# Side chain replacements in a nanobody against a polyhydroxyalkanoic acid system protein

An arginine stands among acidic residues on the strands of the target, with a phenylalanine in a loop nearby. The target is a polyhydroxyalkanoic acid system family protein from Hyphomicrobiales, possibly a single domain of it, and the binder is a nanobody. All structures and outcomes here are model predictions, not experimental results.

Target sequence: MAQPIVVTVSHSLGAAEAQRRIARGLEKGKTELSAVFSAFEADWKANHADLRLVALHQQVTAGLDVFDDVVRVEVSLPWYLSALQDKIAGVLKRQSEKALQIGQG

Starting nanobody: QVQLVESGGALVQPGGSLRLSCAASGFTVSSYSMRWYRQAPGKEREWVAGMLTDPRYTSYEDSVKGRFTISRDDARNTVYLQMNSLKPEDTAVYYCNVRYDGQYWGQGTQVTVSS

Predicted complex (target, then binder):
């Protein structure tokens, strides 16, 4: 598995709407994110956010970028947290897809 | 070993231009998102601009949009930040950044905009 952890979600919403939904989803998803992360915060600048997260008492950082047709999340994991790699990637992908309402009926 | 080396910072008058360079080694710049941050005295380091692996995807923080341009030269494994219409508020140490198997930073290059 390549480092860093990269989650990419395609969409057709346009950047402004996608960003609005991602930001709202971060608020709504705090309970589910708490199952993996004991803390998280986002620092938005335009369509980019620096995320600071805590998993297993370790700080983890991520970059979130929102474009017209793609949302990309990159997570910096130290090697000793590699066992969490798939779980973190899965949670971030699920939360992003849920926020963007991809695959909803 | 991942290494980033910034250069091109200088003292310049308001309205001037500078081009910053970030020479990368230990990885291929076209395979990773590349970013510029800056840190003004007494402030936290803040994101300024970024480019995904596809160079058509670029983004900028609001105060620099239209004035700064991130670009990449794959043959030289180097990322650039072209800074036009510089203002005193742009005074900071500028850092290049990549997320590889961790987050890596260069040593920074000082940009000072003053009359």
């Amino acid at each position: 598995m390549a480092q860093p952890i990269v989650v990419t979600v395609s969409h057709s919403l346009g950047a402004a709407e996608a960003q609005r939904r991602i930001a709202r989803g971060l608020e709504k998803g705090k309970t589910e994110l708490s199952a993996v992360f004991s803390a998280f915060e986002a620092d938005w600048k335009a369509n980019h956010a620096d995320l600071r997260l805590v998993a297993l008492h370790q700080q983890v950082t991520a970059g979130l970028d929102v474009f017209d047709d793609v949302v990309r999340v990159e997570v910096s994991l130290p090697w000793y947290l590699s066992a969490l790699q798939d779980k973190i990637a899965g949670v971030l992908k699920r939360q992003s897809e849920k926020a963007l309402q991809i695959g909803q009926g | 070993q991942v290494q980033l080396v910034e250069s091109g910072g200088a003292l310049v008058q308001p309205g001037g231009s500078l081009r910053l360079s970030c020479a990368a080694s230990g990885f291929t710049v076209s395979s990773y998102s590349m970013r510029w941050y800056r840190q003004a005295p007494g402030k936290e380091r803040e994101w300024v601009a970024g480019m995904l692996t596809d160079p058509r995807y670029t983004s900028y923080e609001d105060s620099v949009k239209g004035r700064f341009t991130i670009s990449r030269d794959d043959a030289r494994n180097t990322v650039y930040l072209q800074m036009n219409s510089l203002k005193p508020e742009d005074t900071a140490v500028y850092y290049c950044n990549v997320r590889y198997d961790g987050q890596y930073w260069g040593q920074g290059t000082q940009v000072t905009v003053s009359s």

Numbering runs sequentially along each chain and follows no antibody scheme. At the start, the binder's CDR1 loop touches target Pro4 and Glu74, CDR2 lies over target Phe67 and Arg72, and CDR3 reaches target Ala62 and Ser76. The framework meets target Lys45, His48 and Asp50. Each trial is made on the running best, initially this starting design.

## Trial 1: tyrosine 57 to proline

Binder Tyr57, in CDR2, lies against target Phe67, Asp69 and Val70 and hydrogen bonds to Asp69. Adding proline here should make binding weaker.

Pro57 keeps no steady contact. Elsewhere, binder Arg35 gains contact with target His48 and a salt bridge to Asp65, but nears the like-charged Arg72. Losing the aromatic ring and its hydroxyl probably outweighs those gains. Tyrosine stays.

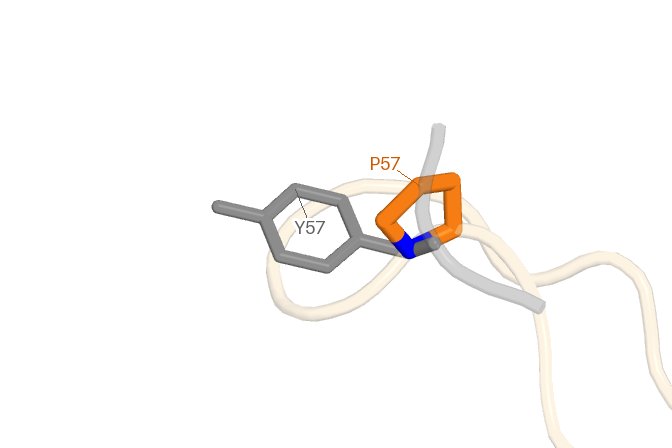
Tyrosine 57 to proline, with the old binder laid onto the new pose, the old side chain gray and the new one orange; target residues, blue in close-ups, are too distant to be drawn. The close-ups each come from a single predicted structure, whose polar contacts are dashed; a bond that most other predictions lack is treated as absent in the text.

## Trial 2: leucine 52 to aspartate and arginine 99 to leucine

Binder Leu52, in CDR2, touches target Asp65, Phe67 and Arg72. Binder Arg99, in CDR3, touches target Pro4, Ala62 and Glu74 and hydrogen bonds to Ser76 and the Ala62 backbone. Carrying both replacements, the modelled complex appears more stable than the running best.

Asp52 forms a salt bridge with target Arg72, despite sitting near Glu74, and Leu99 rests against target Ala62, Glu74 and Ser76. Binder Gly102 gains a backbone hydrogen bond to Ser76, binder Arg35 reaches His48 and Asp65, and binder Ser59 leaves Phe67. Charge pairing and nonpolar packing may each help, but neither replacement can be credited alone. Both are carried forward.

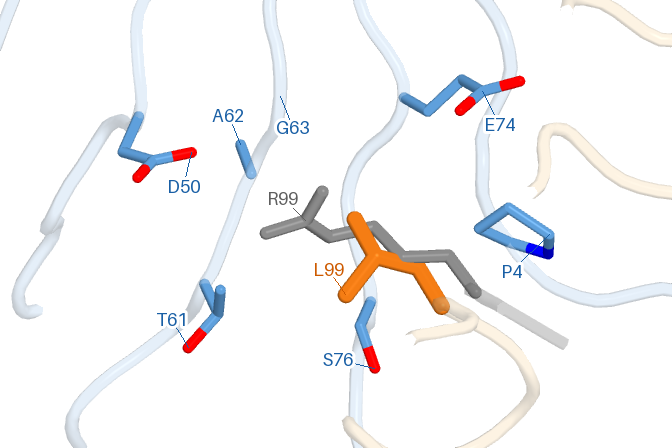
Arginine 99 to leucine, with target residues including Pro4, Ala62, Glu74 and Ser76.

## Trial 3: threonine 58 to serine

Binder Thr58, in CDR2, only grazes target Phe67. There is reason to expect that serine makes binding neither stronger nor weaker.

Ser58 brushes the same ring just as lightly, so the missing methyl group probably contributes little. Threonine stays.

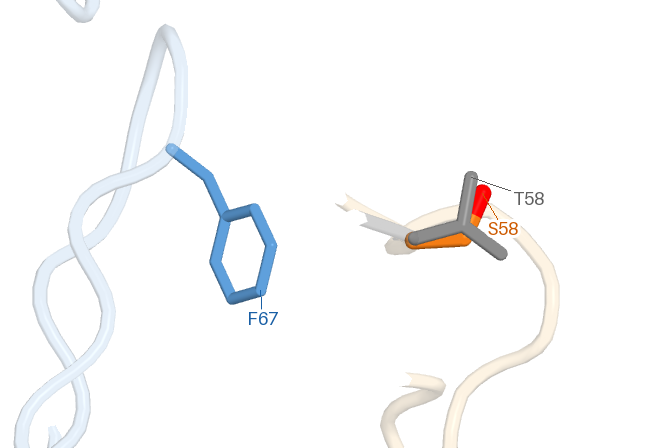
Threonine 58 to serine, with target Phe67.

## Trial 4: leucine 99 to tryptophan

Binder Leu99 sits against target Ala62, Glu74 and Ser76. It seems from the prediction that tryptophan, placed in the running best, is strongly unfavorable to binding.

The variant cannot be placed reliably on the target, so its contacts are unknown. A broad, rigid indole may not fit where the slimmer leucine and the flexible arginine do. Leucine stays.

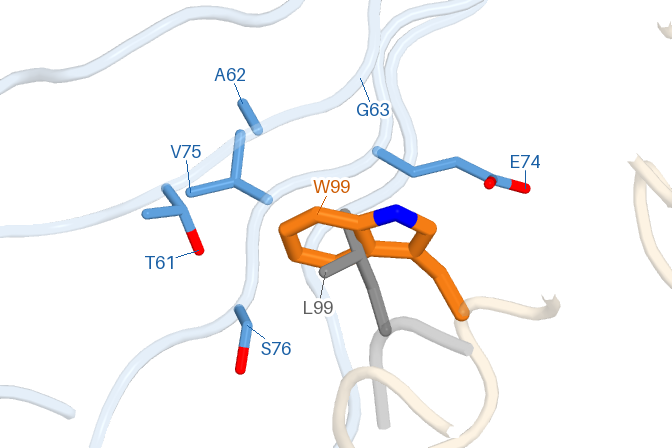
Leucine 99 to tryptophan, with target residues including Ala62, Glu74 and Ser76.

## Trial 5: serine 33 to proline

Binder Ser33, in CDR1, hydrogen bonds to target Glu74. Against the target, the proline variant is predicted to perform far worse than the running best.

Pro33 still touches Glu74, but without the hydrogen bond. The size of the drop may owe more to proline's ring, which restricts the backbone and removes its amide hydrogen. Serine stays.

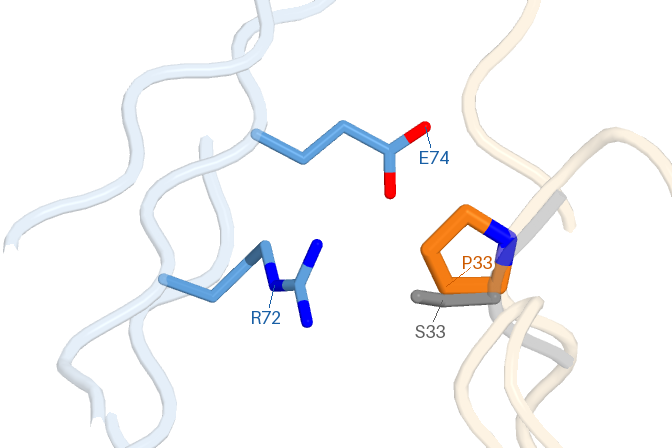
Serine 33 to proline, with target Arg72 and Glu74.

## Trial 6: aspartate 52 to asparagine

Binder Asp52 touches target Arg72 and forms a salt bridge with it, close to Glu74. Putting asparagine in its place should make binding much weaker.

No dependable binding arrangement emerges. Asparagine is nearly the same size but neutral, which suggests that pairing with Arg72 is worth more than relief from repulsion by Glu74. Aspartate stays.

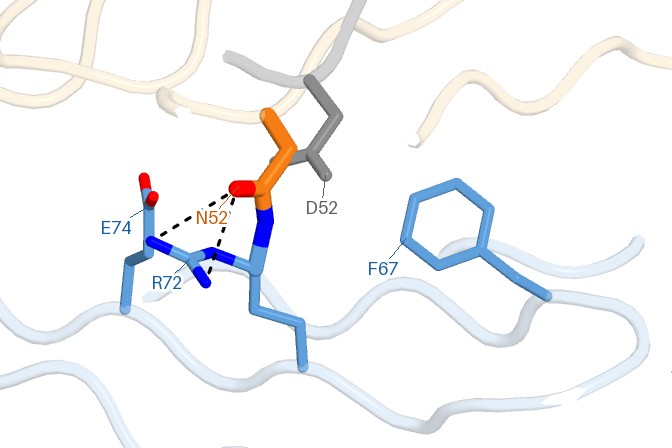
Aspartate 52 to asparagine, with target Phe67, Arg72 and Glu74.

## Trial 7: serine 33 to arginine

Binder Ser33 still has its hydrogen bond to target Glu74. Carrying arginine instead, the computed complex appears less stable than the running best.

Arg33 touches target Asp65 and forms a salt bridge with it, while binder Arg35 loses its own bridge to that residue. Binder Asp52 is no longer close to Glu74. The new arginine seems merely to take over a neighbor's partner while giving up the Glu74 contact. Serine stays.

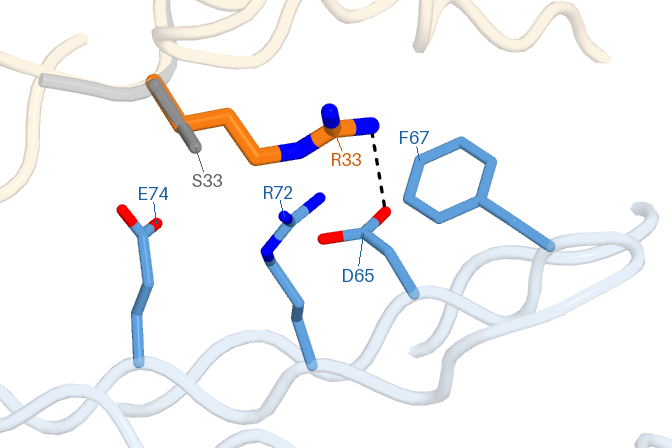
Serine 33 to arginine, with target Asp65, Phe67, Arg72 and Glu74.

## Trial 8: serine 33 to histidine

The replacement again removes the hydroxyl that links binder Ser33 to target Glu74. There is reason to expect that histidine makes binding stronger.

His33 lies against both target Asp65 and Glu74. Its compact polar ring probably fills the space between them without displacing binder Arg35. Serine's hydrogen bond thus appears dispensable. Histidine is carried forward.

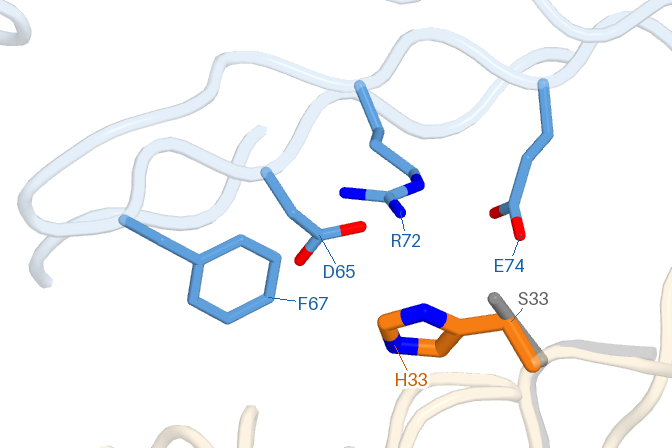
Serine 33 to histidine, with target Asp65, Phe67, Arg72 and Glu74.

## Trial 9: aspartate 101 to glutamate

Binder Asp101, in CDR3, has only a glancing contact with target Ser76. It seems that glutamate, placed in the running best, is unfavorable to predicted binding.

Glu101 reaches target Ala2, and binder His33 gains a hydrogen bond to Asp65. Meanwhile binder Glu46 loses target Lys45, and binder Gln103 loses target Thr61. The longer side chain may shift how the nanobody sits, though these mixed changes give no clear cause. Aspartate stays.

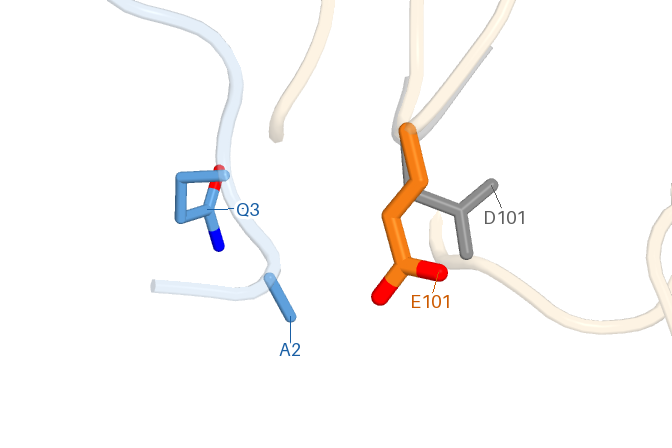
Aspartate 101 to glutamate, with target Ala2 and Gln3.

## Trial 10: aspartate 52 to glutamate

Binder Asp52 keeps its salt bridge to target Arg72, with Glu74 nearby. Against the target, the glutamate variant is expected to perform far worse than the running best.

Its position on the target is too uncertain to read contacts from. The charge is unchanged, so the extra methylene may push the carboxylate past Arg72 or toward acidic target residues. Taken with asparagine, this suggests that length and charge both matter. Aspartate stays.

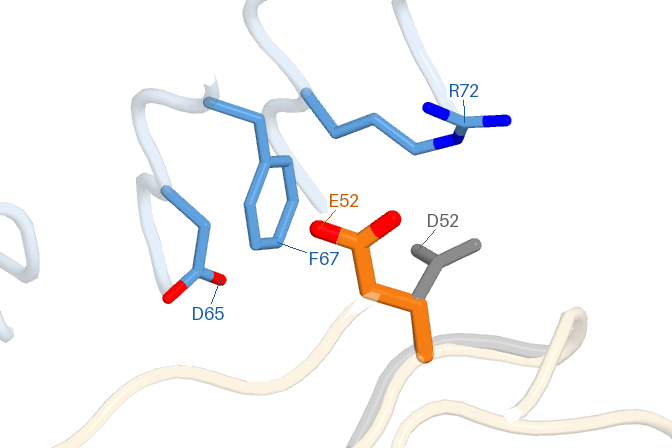
Aspartate 52 to glutamate, with the variant laid onto the earlier design's pose beside target Asp65, Phe67 and Arg72.

## Trial 11: tyrosine 57 to isoleucine

Binder Tyr57 covers target Phe67, Asp69 and Val70 and hydrogen bonds to Asp69. Adding isoleucine here should make binding much weaker.

The prediction yields no trustworthy complex. Like proline, isoleucine is nonpolar but has neither a flat aromatic ring nor a hydroxyl, so greasiness alone appears insufficient. Tyrosine stays.

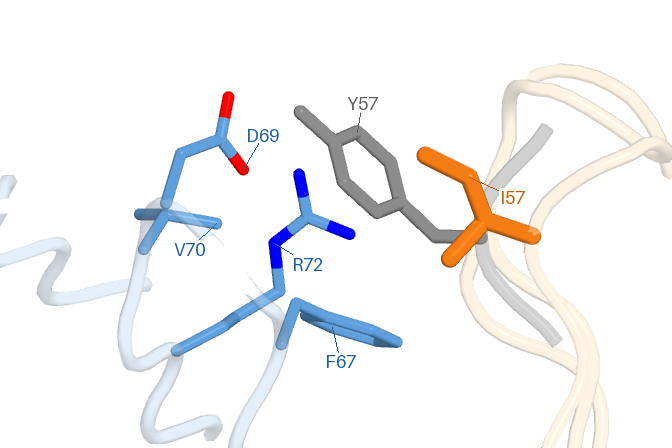
Tyrosine 57 to isoleucine, with target Phe67, Asp69, Val70 and Arg72.

## Trial 12: tyrosine 100 to arginine

Binder Tyr100, in CDR3, skims target Gln3, Pro4 and Ser76. Carrying arginine, the modelled complex appears more stable than the running best.

Arg100 hydrogen bonds to target Ser76 through its backbone, while binder Gln103 loses contact with target Thr61. The new side chain forms no salt bridge, so its benefit may be indirect, letting the loop settle against Ser76. Arginine is carried forward.

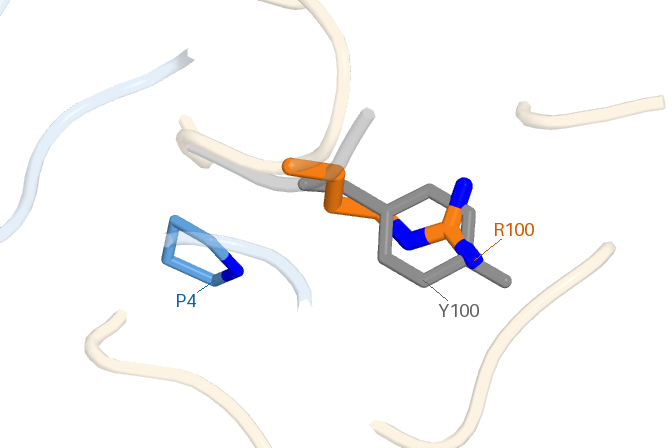
Tyrosine 100 to arginine, with target Pro4.

## Trial 13: arginine 100 to glutamate

Binder Arg100 holds target Ser76 by that backbone hydrogen bond. There is reason to expect that glutamate makes binding much weaker.

Glu100 loses the bond and only brushes target Ala2, Pro4, Ser76 and Leu77, although binder Tyr32 gains a hydrogen bond to the Ala2 backbone. A negative charge beside binder Asp101 may alter the loop's shape. Arginine stays.

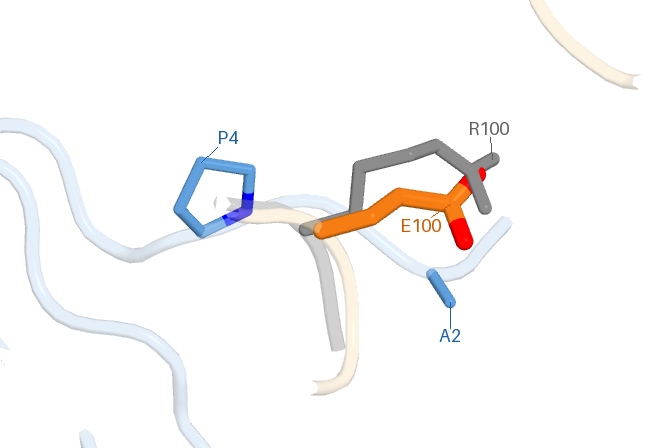
Arginine 100 to glutamate, with target Ala2 and Pro4.

## Trial 14: leucine 99 to asparagine and glycine 102 to tryptophan

In CDR3, binder Leu99 rests on target Ala62, Glu74 and Ser76, and binder Gly102 makes a backbone hydrogen bond to Ser76. It seems from the prediction that this pair, placed in the running best, is strongly unfavorable to binding.

Asn99 makes a backbone hydrogen bond to Ser76 but lacks leucine's packing. Trp102 loses its bond and scarcely reaches Ser76, while binder Asp52 gains contact with target Arg72. Lost nonpolar surface, added bulk or both could be responsible. Neither replacement is kept.

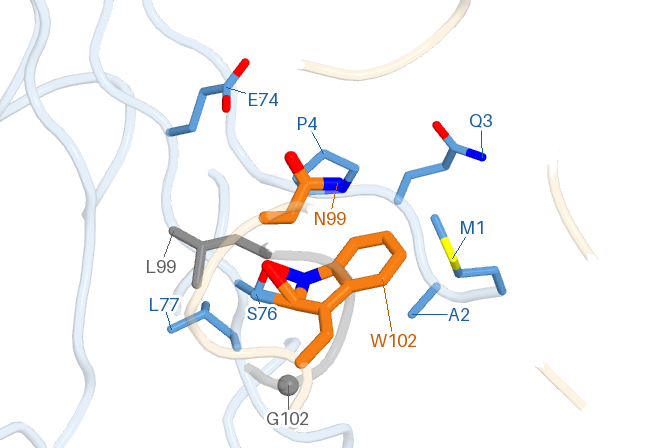
Leucine 99 to asparagine and glycine 102 to tryptophan, with target residues including Pro4, Glu74, Ser76 and Leu77.

## Trial 15: valine 29 to leucine

Binder Val29, in CDR1, has no lasting contact with the target. Against the target, the leucine variant is predicted to perform on par with the running best.

Leu29 also stays clear of the interface, which probably explains why this conservative change is tolerated. Valine stays.

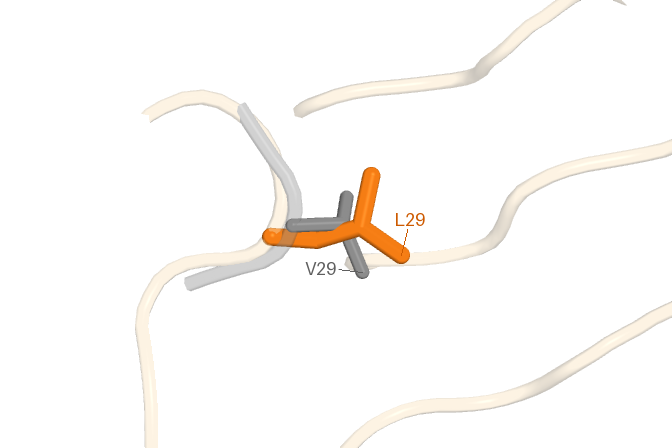
Valine 29 to leucine, with no target residue near enough to be drawn.

## Trial 16: glycine 102 to glutamate

Binder Gly102 hydrogen bonds to target Ser76 through its backbone. Adding glutamate here should make binding no different.

Glu102 preserves the bond. Binder Asp101 gains its own backbone bond to Ser76 and binder Leu99 touches target Thr61, with no evident benefit. The position apparently accepts a side chain when the backbone contact survives. Glycine stays.

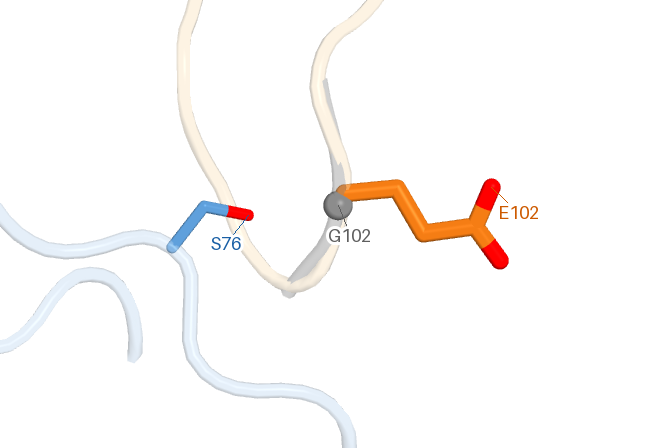
Glycine 102 to glutamate, with target Ser76.

## The overall best design

The overall best comes from trial 12 and differs from the start at binder His33, Asp52, Leu99 and Arg100. It is predicted to bind far better than the starting design, and its interface is modelled with confidence.

Final nanobody: QVQLVESGGALVQPGGSLRLSCAASGFTVSSYHMRWYRQAPGKEREWVAGMDTDPRYTSYEDSVKGRFTISRDDARNTVYLQMNSLKPEDTAVYYCNVLRDGQYWGQGTQVTVSS

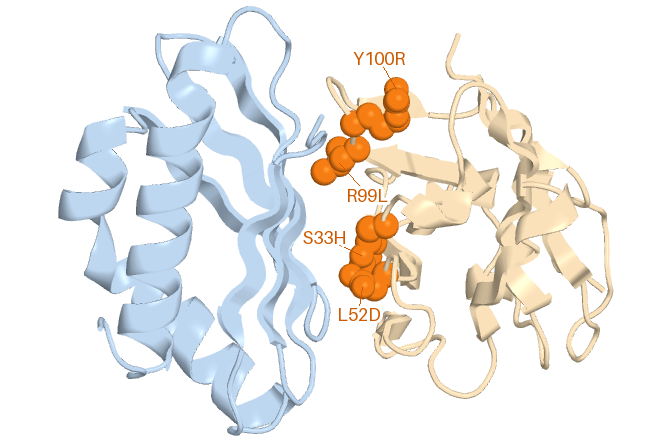
The whole final complex, with the target pale blue, the binder pale orange and the side chains that differ from the start as orange spheres.

## What this target wants from a binder

In CDR2, the predictions favor a short acidic side chain at binder position 52 to pair with target Arg72, and tyrosine at 57 to cover target Phe67, Asp69 and Val70. In CDR1 they favor histidine at 33, against target Asp65 and Glu74. In CDR3 they favor a medium-sized nonpolar residue at 99 over target Ala62, arginine at 100, and backbone hydrogen bonds from positions 100 and 102 to target Ser76.

Other binder residues support the modelled interface but are never varied: Tyr32 on target Pro4, Arg35 on His48 and Glu74, Tyr37 on Asp50, Glu46 on Lys45, and Trp47 on Lys45 and His48.

The predictions disfavor asparagine or glutamate at binder position 52, proline or isoleucine at 57, proline or arginine at 33, tryptophan at 99, glutamate at 100 or 101, and the combination of Asn99 with Trp102. They are indifferent to Leu29, Ser58 and Glu102. Near the target's charged cluster, they favor side chains that fit in length and shape as well as charge.